Engineer: The binder covers a largely helical surface, edged by loops, on a phage protein from Ralstonia.

The target sequence: MNVTITSNEAQAEPATTVPTGNLNDGMTVTDAKGRSITLKRPTLLAQFCLVEAAGESASNAVYMNMVRPILFVTAINGESVLQPTTKLQVDSLIQRLGEEGYEAIATALLVEMGATTQEEEIASLKK

The starting design, an 83-residue minibinder: SEEELIKAGLRALIDEVMEEIRKLAAEVKGDKELVAKAEKALAKIEEYKEKSDSPEELADALVAAGLLFWVFRRAVRRRLAAQ

This is the structural model for those sequences.
């Protein structure tokens, strides 16, 4: 008799965290909160302008290491994100992204830049 | 040239990130697993520096270096929180 074995196989939803696109044209990742984050490589000028936006915090290497990656964010859930030009705007974007957003961004950028494999970054985040 | 000065500045910033990794690793030098993670991060950052020649490539390398520092720092903080 036809056993309903197929119902056991079809219902597992695959993890759909695989990024789509590339950093030059724009790519999308999904963070742990389910938000769609759009990433695109910033211009070199944008990188230098971030130092100005950070103000006196630009001398804090830990702070700068954390904030440089947010320049890649161009949209969250389809709403455009403008490049922050003041420290308040930088800090507000960091707070909006939170740990979940930042982890998704960090994983995507490290994989796309060839720093590590996607499997290594996913394992690091799960721990 | 102006381009060469920009590249030298970017390389200096990458070196600064590497130094921050070394400082943090020194604080946990008794933890062999964390020291190995730091050495792996440093080796990868050096590889990025060596393969990067344009200001744009070096800017990417700087971002990658900072992210590798963040990953290492997070591993350190998680280890200390588990104690």
């Amino acid at each position: 008799m036809n056993v309903t074995i197929t119902s056991n196989e079809a219902q597992a939803e695959p993890a759909t965290t695989v990024p789509t696109g590339n950093l030059n044209d724009g790519m999308t990742v999904t963070d742990a909160k389910g938000r769609s984050i759009t990433l695109k490589r910033p211009t070199l000028l944008a990188q230098f302008c971030l130092v100005e936006a950070a103000g006196e915090s630009a001398s804090n290497a830990v702070y700068m290491n954390m904030v440089r990656p947010i320049l890649f964010v161009t949209a969250i859930n389809g709403e455009s994100v403008l490049q922050p030009t003041t420290k308040l705007q930088v800090d507000s974007l960091i707070q909006r992204l939170g740990e979940e957003g930042y982890e998704a961004i960090a994983t995507a950028l490290l994989v796309e830049m060839g720093a590590t494999t996607q499997e290594e970054e996913i394992a690091s985040l799960k721990k | 040239s102006e381009e060469e000065l920009i590249k030298a500045g970017l390389r200096a910033l990458i070196d600064e990130v590497m130094e921050e990794i070394r400082k943090l690793a020194a604080e946990v030098k008794g933890d062999k697993e964390l020291v190995a993670k730091a050495e792996k991060a440093l080796a990868k950052i050096e590889e990025y520096k060596e393969k990067s020649d344009s200001p744009e490539e070096l800017a990417d390398a700087l971002v990658a270096a900072g992210l590798l520092f963040w990953v290492f720092r997070r591993a350190v903080r998680r280890r200390l929180a588990a104690q």

Analyst: The structures are models, and every verdict on binding is a prediction drawn from them, never a measurement. Each candidate mutates the working design, the best binder so far, and is compared with it.

Engineer: What does p.Val63Asn do in the binder's third helix?

Analyst: Predicted affinity falls sharply. Val63 packs against the target's Pro69, Phe72 and Met113. Asparagine keeps Phe72 and hydrogen-bonds to the target's Gln47, apparently a poor exchange for the lost nonpolar packing.

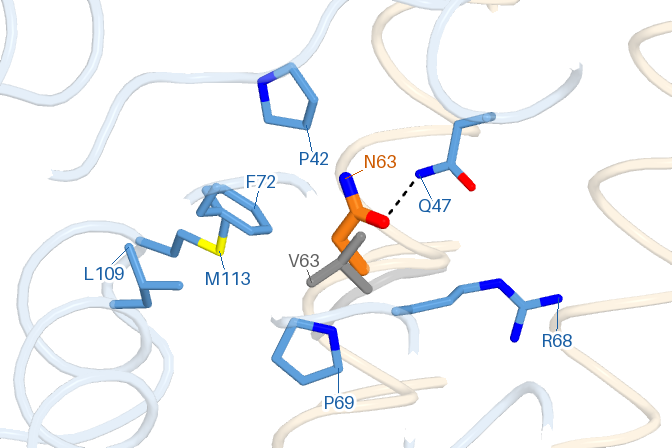
The site of p.Val63Asn, with the old side chain gray, the new one orange, and target residues including Gln47, Pro69, Phe72 and Met113 blue. Each close-up shows one of several predicted models, with close polar atoms joined by dashes; the discussion ignores those that don't recur across predictions.

Engineer: And p.Val17His, in the first helix?

Analyst: It ranks lower. Histidine touches the target's Asn65, as valine does, and adds a hydrogen bond to it. The contacts don't explain the drop, though the ring may be too bulky here.

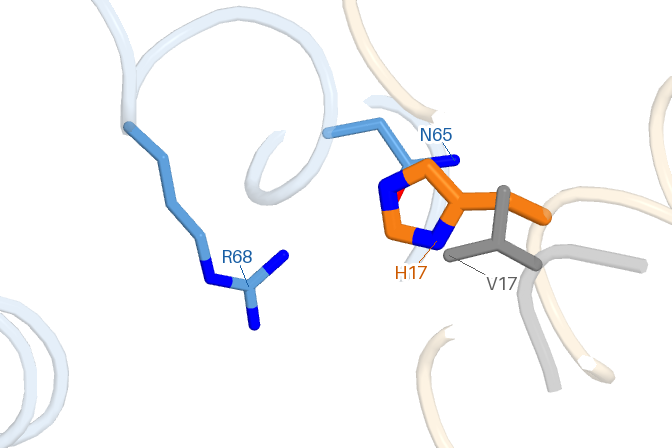
The p.Val17His mutation beside the target's Asn65 and Arg68.

Engineer: What about p.Lys44Arg + p.Asp60Pro, in the second and third helices?

Analyst: The modelled interaction gets much weaker. Either side chain at 44 only grazes the target, but Pro60 gives up aspartate's salt bridge to the target's Arg41 and most of its packing on Met113. Proline can also distort a helix, making it the likelier, though unproven, cause.

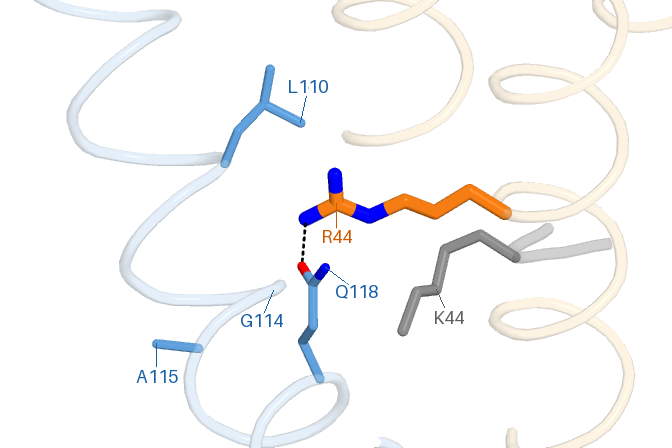
The p.Lys44Arg mutation near the target's Gly114, Ala115 and Gln118.

Engineer: Does p.Lys32Glu, in the second helix, change anything?

Analyst: The ranking is essentially unchanged. Neither side chain makes lasting contact with the target, which probably explains why reversing the charge matters so little. We keep the starting design.

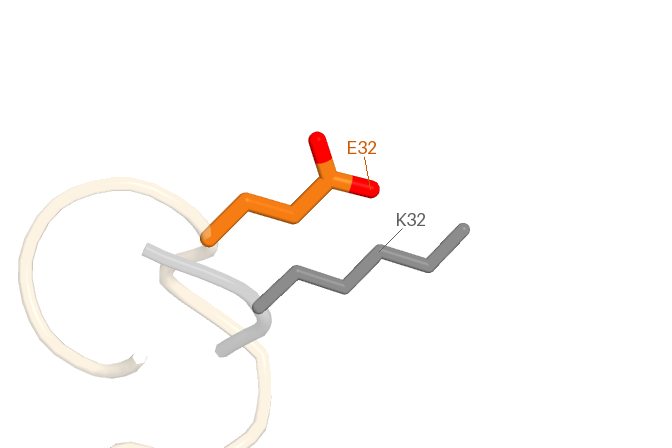
The p.Lys32Glu mutation, with no target residue near enough to draw.

Engineer: How does p.Leu67Met + p.Phe69Ile fare in the third helix?

Analyst: It ranks far lower. Leu67 nestles among the target's Pro69, Tyr102, Ala106, Leu109 and Leu110, and methionine misses Leu109. Ile69 loses phenylalanine's packing on the target's Val62 and only brushes Asn65. Either loss could matter.

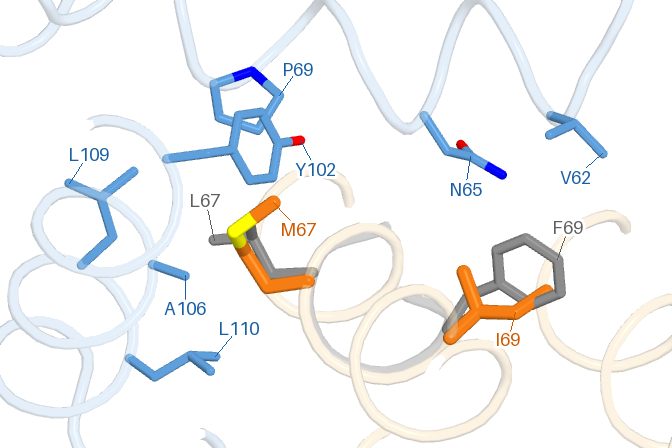
The p.Leu67Met + p.Phe69Ile pair with the target's Val62, Asn65, Tyr102 and Leu109.

Engineer: And p.Leu67Met alone?

Analyst: That is enough to make predicted affinity fall steeply. Methionine holds only the target's Pro69 and Ala106, and the binder's Val63 and Trp70 lose packing too. Both side chains are hydrophobic, so leucine's branched shape seems to be what fits.

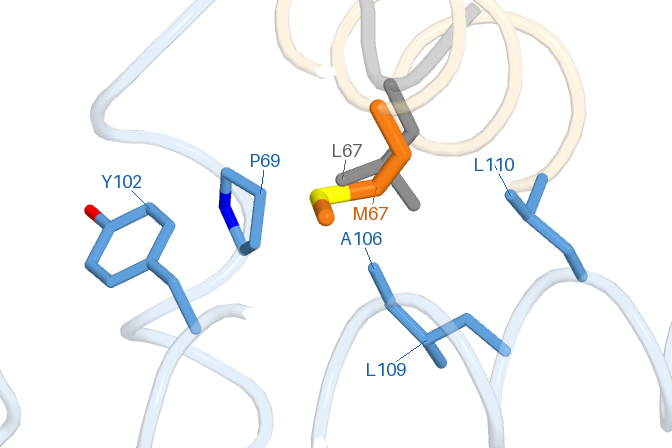
The p.Leu67Met mutation among the target's Pro69, Tyr102, Ala106, Leu109 and Leu110.

Engineer: What happens with p.Lys44Tyr + p.Arg74Tyr?

Analyst: The pair is predicted to weaken binding. Tyr44 gains packing on the target's Ala115. In the third helix, Tyr74 trades arginine's salt bridge to the target's Glu103 for contact with Lys126. Losing that charge pair plausibly outweighs the new packing.

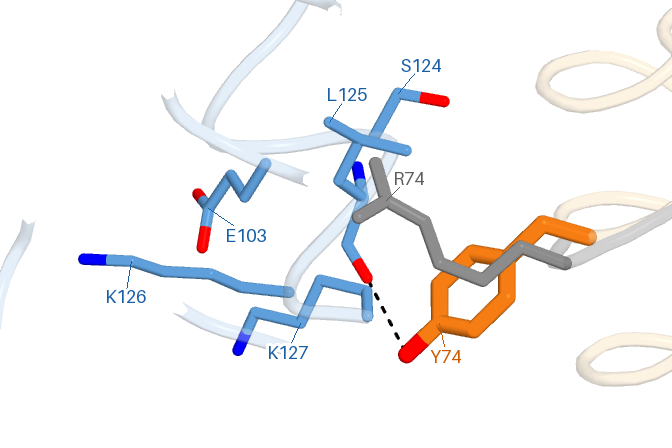
The p.Arg74Tyr mutation near the target's Glu103 and Lys126.

Engineer: What about p.Lys44Trp + p.Leu67Trp?

Analyst: It ranks much lower, and the model cannot place the binder reliably, so there are no new contacts to read. Tryptophan may overfill Leu67's hydrophobic site, although the mutation at 44 could contribute.

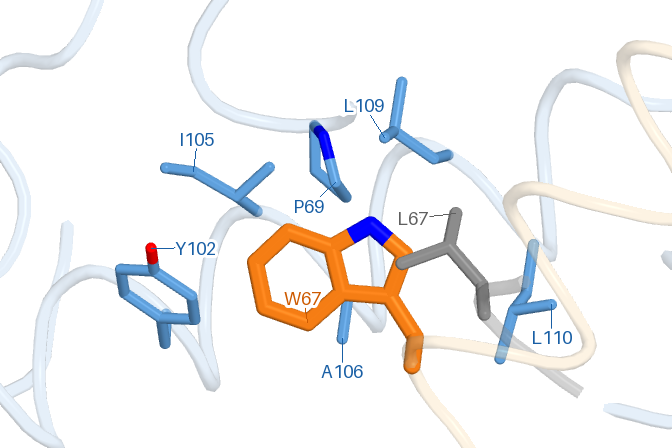
The p.Leu67Trp mutation with the target's Pro69, Tyr102, Ala106 and Leu110.

Engineer: How does p.Asp60Phe + p.Val63Asn compare?

Analyst: The modelled interaction gets weaker. Phe60 forfeits the salt bridge but packs on the target's Leu23, Arg41, Phe72, Leu109 and Met113, while Asn63 again bonds to Gln47 and leaves Pro69 and Met113. The drop is smaller than with p.Val63Asn alone, so the ring may replace some missing packing.

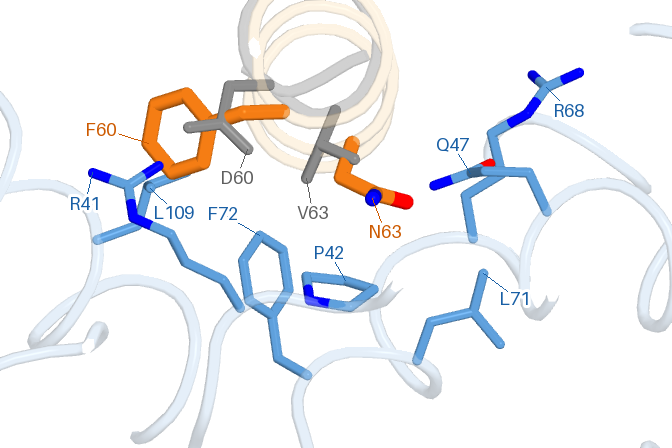
The p.Asp60Phe + p.Val63Asn pair near the target's Arg41, Gln47, Phe72 and Leu109.

Engineer: And p.Tyr48Met + p.Asp60Phe?

Analyst: Predicted affinity falls. In the second helix, Tyr48 packs on the target's Met113 and Ala115 and hydrogen-bonds to Met113's backbone, whereas methionine hardly reaches Met113. Phe60 again swaps the salt bridge for packing, and the binder's Val63 and Leu67 lose contacts, perhaps nudged by the ring. The two mutations' effects can't be separated.

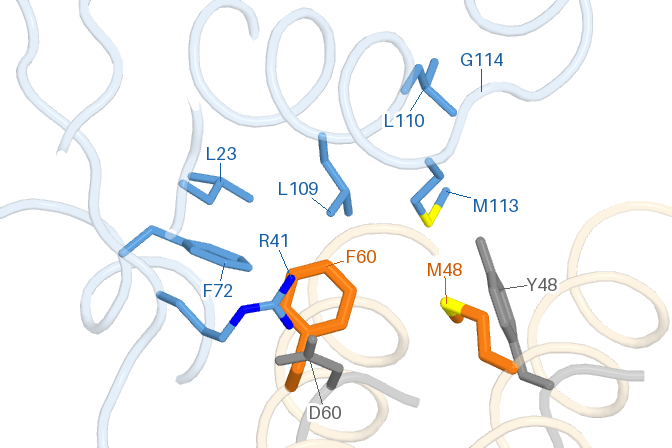
The p.Tyr48Met + p.Asp60Phe pair with the target's Leu23, Arg41, Phe72 and Met113.

Engineer: What does p.Arg74Lys do?

Analyst: It is predicted to strengthen binding. Arginine pairs with the target's Glu103 alone, while lysine bridges both Glu99 and Glu103, suggesting its compact charged tip sits better between them. The binder's Trp70 and Arg78 also gain packing near the target's C-terminus. This becomes the working design.

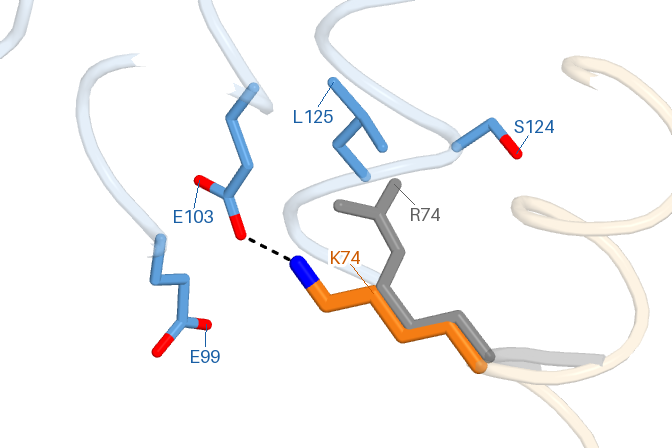
The p.Arg74Lys mutation beside the target's Glu99 and Glu103.

Engineer: What about p.Val63Lys?

Analyst: It ranks far lower, with no trustworthy bound arrangement. A long, charged side chain presumably suits the nonpolar patch of the target's Pro69, Phe72 and Met113 poorly.

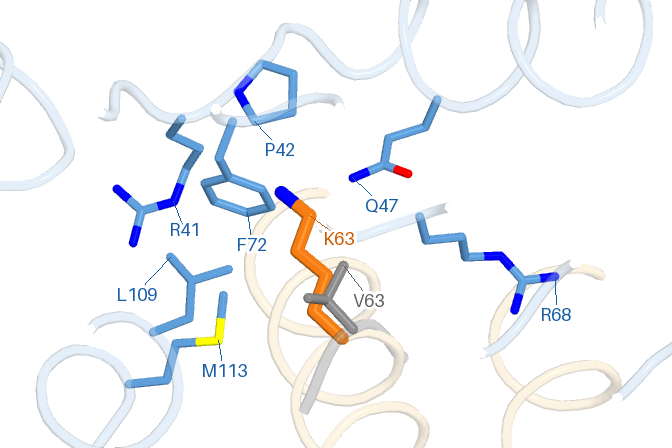
The p.Val63Lys variant laid onto the earlier design's pose, near the target's Arg41, Phe72 and Met113.

Engineer: And p.Asp60Asn + p.Arg78Glu, both in the third helix?

Analyst: Together they are predicted to diminish binding greatly. Asn60 reduces the salt bridge with the target's Arg41 to a hydrogen bond and stops packing on Met113. Glu78 loses arginine's hold on the target's Leu125 backbone and Lys127, although it removes a like-charge pairing with that lysine. Either mutation could be responsible.

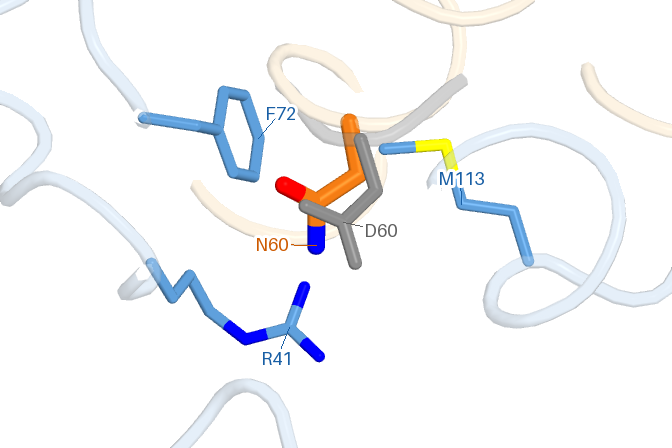
The p.Asp60Asn mutation with the target's Arg41, Phe72 and Met113.

Engineer: How does p.Phe69His fare?

Analyst: Predicted affinity holds about level. Histidine keeps a ring against the target's Val62 and replaces packing on Asn65 with a hydrogen bond, seemingly an even trade. Phe69 stays.

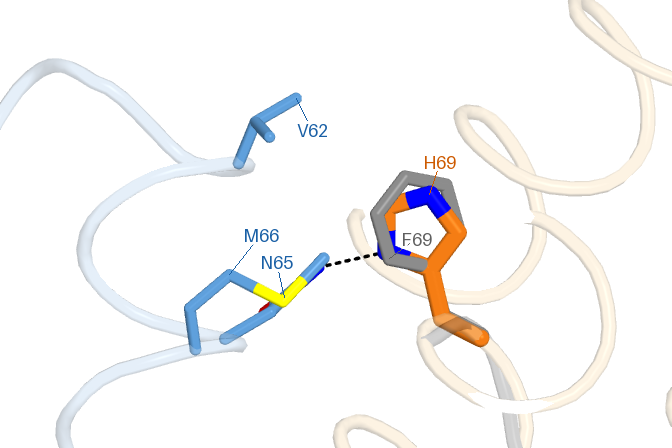
The p.Phe69His mutation near the target's Val62, Asn65 and Met66.

Engineer: What about p.Val17Thr + p.Glu20Leu, in the first helix?

Analyst: The modelled interaction gets stronger. Threonine keeps valine's size and its packing on the target's Asn65 while adding a hydrogen bond. Leu20 extends glutamate's contact with the target's Ala61 to Val62, a natural match for those nonpolar residues. Either may drive the gain, and both join the working design.

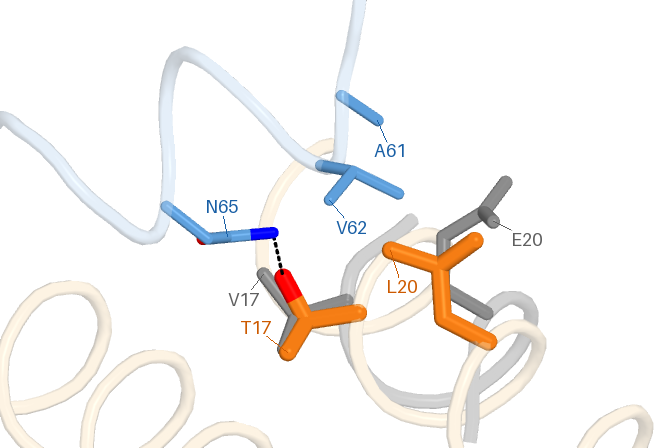
The p.Val17Thr + p.Glu20Leu pair facing the target's Ala61, Val62 and Asn65.

Engineer: And p.Leu20Phe + p.Leu68Val?

Analyst: That candidate ranks lower. Phe20 reaches the same target residues as leucine, but the binder's Thr17 stops packing on the target's Asn65. In the third helix, the shorter Val68 nearly loses leucine's contact with the target's Leu110. Crowding at one site or a gap at the other could explain it.

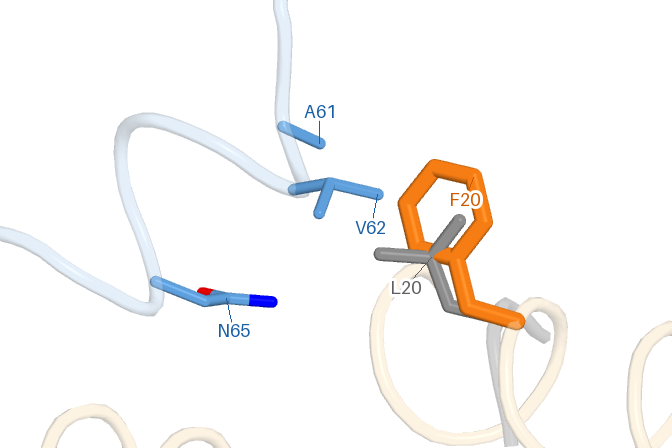
The p.Leu20Phe mutation beside the target's Ala61, Val62 and Asn65.

Engineer: What does p.Lys74Ala do?

Analyst: It is predicted to diminish binding. Alanine has neither the reach nor the charge to pair with the target's Glu99 and Glu103, which supports the value of a positive side chain here.

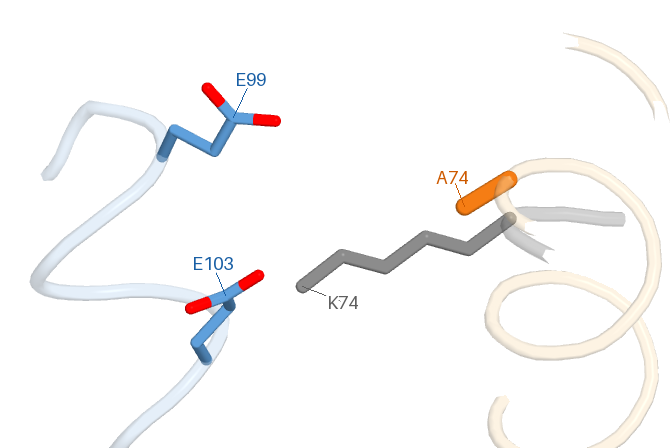
The p.Lys74Ala mutation opposite the target's Glu99 and Glu103.

Engineer: How about p.Tyr48Leu?

Analyst: Predicted affinity rises. Tyrosine hydrogen-bonds to the backbone of the target's Met113, Gly114 and Ala115, a loop region that leucine only skims. Meanwhile, the binder's Lys40 gains a salt bridge to the target's Glu119. The local contacts don't explain the gain, but a smaller residue may let that pair form. Leu48 enters the working design.

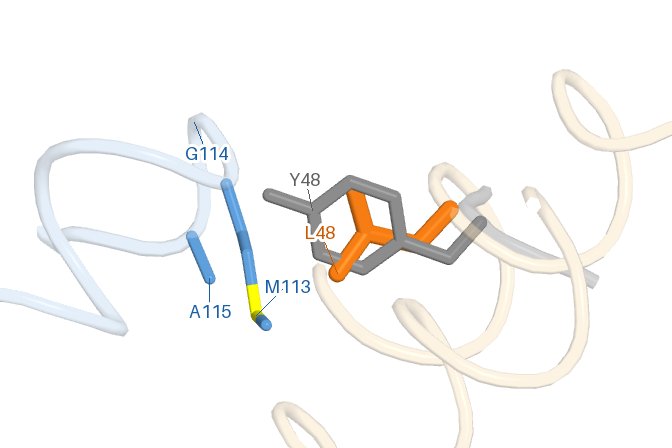
The p.Tyr48Leu mutation next to the target's Met113, Gly114 and Ala115.

Engineer: And p.Leu68Phe?

Analyst: The modelled interaction gets far weaker. Despite its size, phenylalanine makes scant contact with the target's Leu110, where leucine packs. The binder's Lys40 loses its salt bridge and Leu20 leaves the target's Val62, suggesting the ring shifts the whole fit.

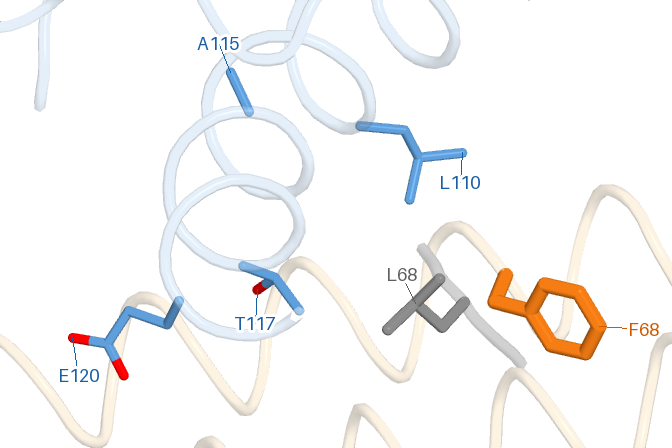
The p.Leu68Phe mutation near the target's Leu110, Ala115 and Glu120.

Engineer: Which design comes out best overall?

Analyst: The one carrying p.Val17Thr + p.Glu20Leu + p.Tyr48Leu + p.Arg74Lys. It ranks far higher than the start, and its interface is predicted with confidence.

Its sequence: SEEELIKAGLRALIDETMELIRKLAAEVKGDKELVAKAEKALAKIEELKEKSDSPEELADALVAAGLLFWVFRKAVRRRLAAQ

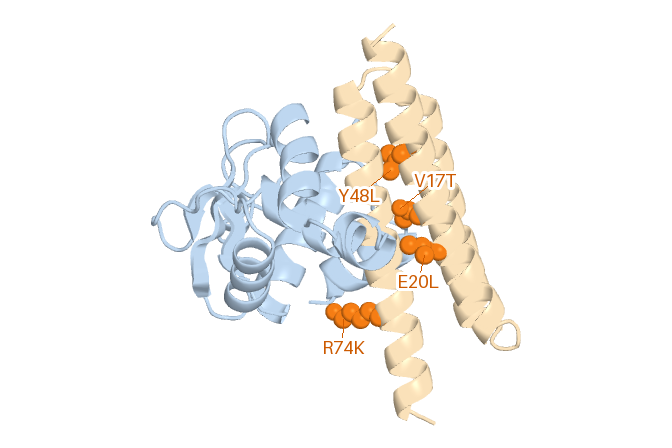
The final complex, with the target pale blue, the binder pale orange and side chains that differ from the start as orange spheres.

Engineer: So what does this target want from a binder?

Analyst: The predictions favor a closely fitted hydrophobic face on the binder's third helix. Val63 meets the target's Pro69, Phe72 and Met113, Leu67 sits among Tyr102, Ala106, Leu109 and Leu110, and Leu68 rests on Leu110. The binder's Trp70, never varied, packs alongside, and position 69 accepts phenylalanine or histidine.

Around that face, they favor complementary charges: Lys74 toward the target's Glu99 and Glu103, Lys40 toward Glu119, and probably Asp60 toward Arg41, though Asp60 never changes alone. They also prefer the binder's small, polar Thr17 together with nonpolar Leu20, and leucine over tyrosine at 48.

They argue against polar or charged residues at binder position 63, reshaping the leucines at 67 and 68, histidine at 17, and removing the positive charge at 74. An extra hydrogen bond or a larger side chain seems to offer little unless the surrounding packing survives.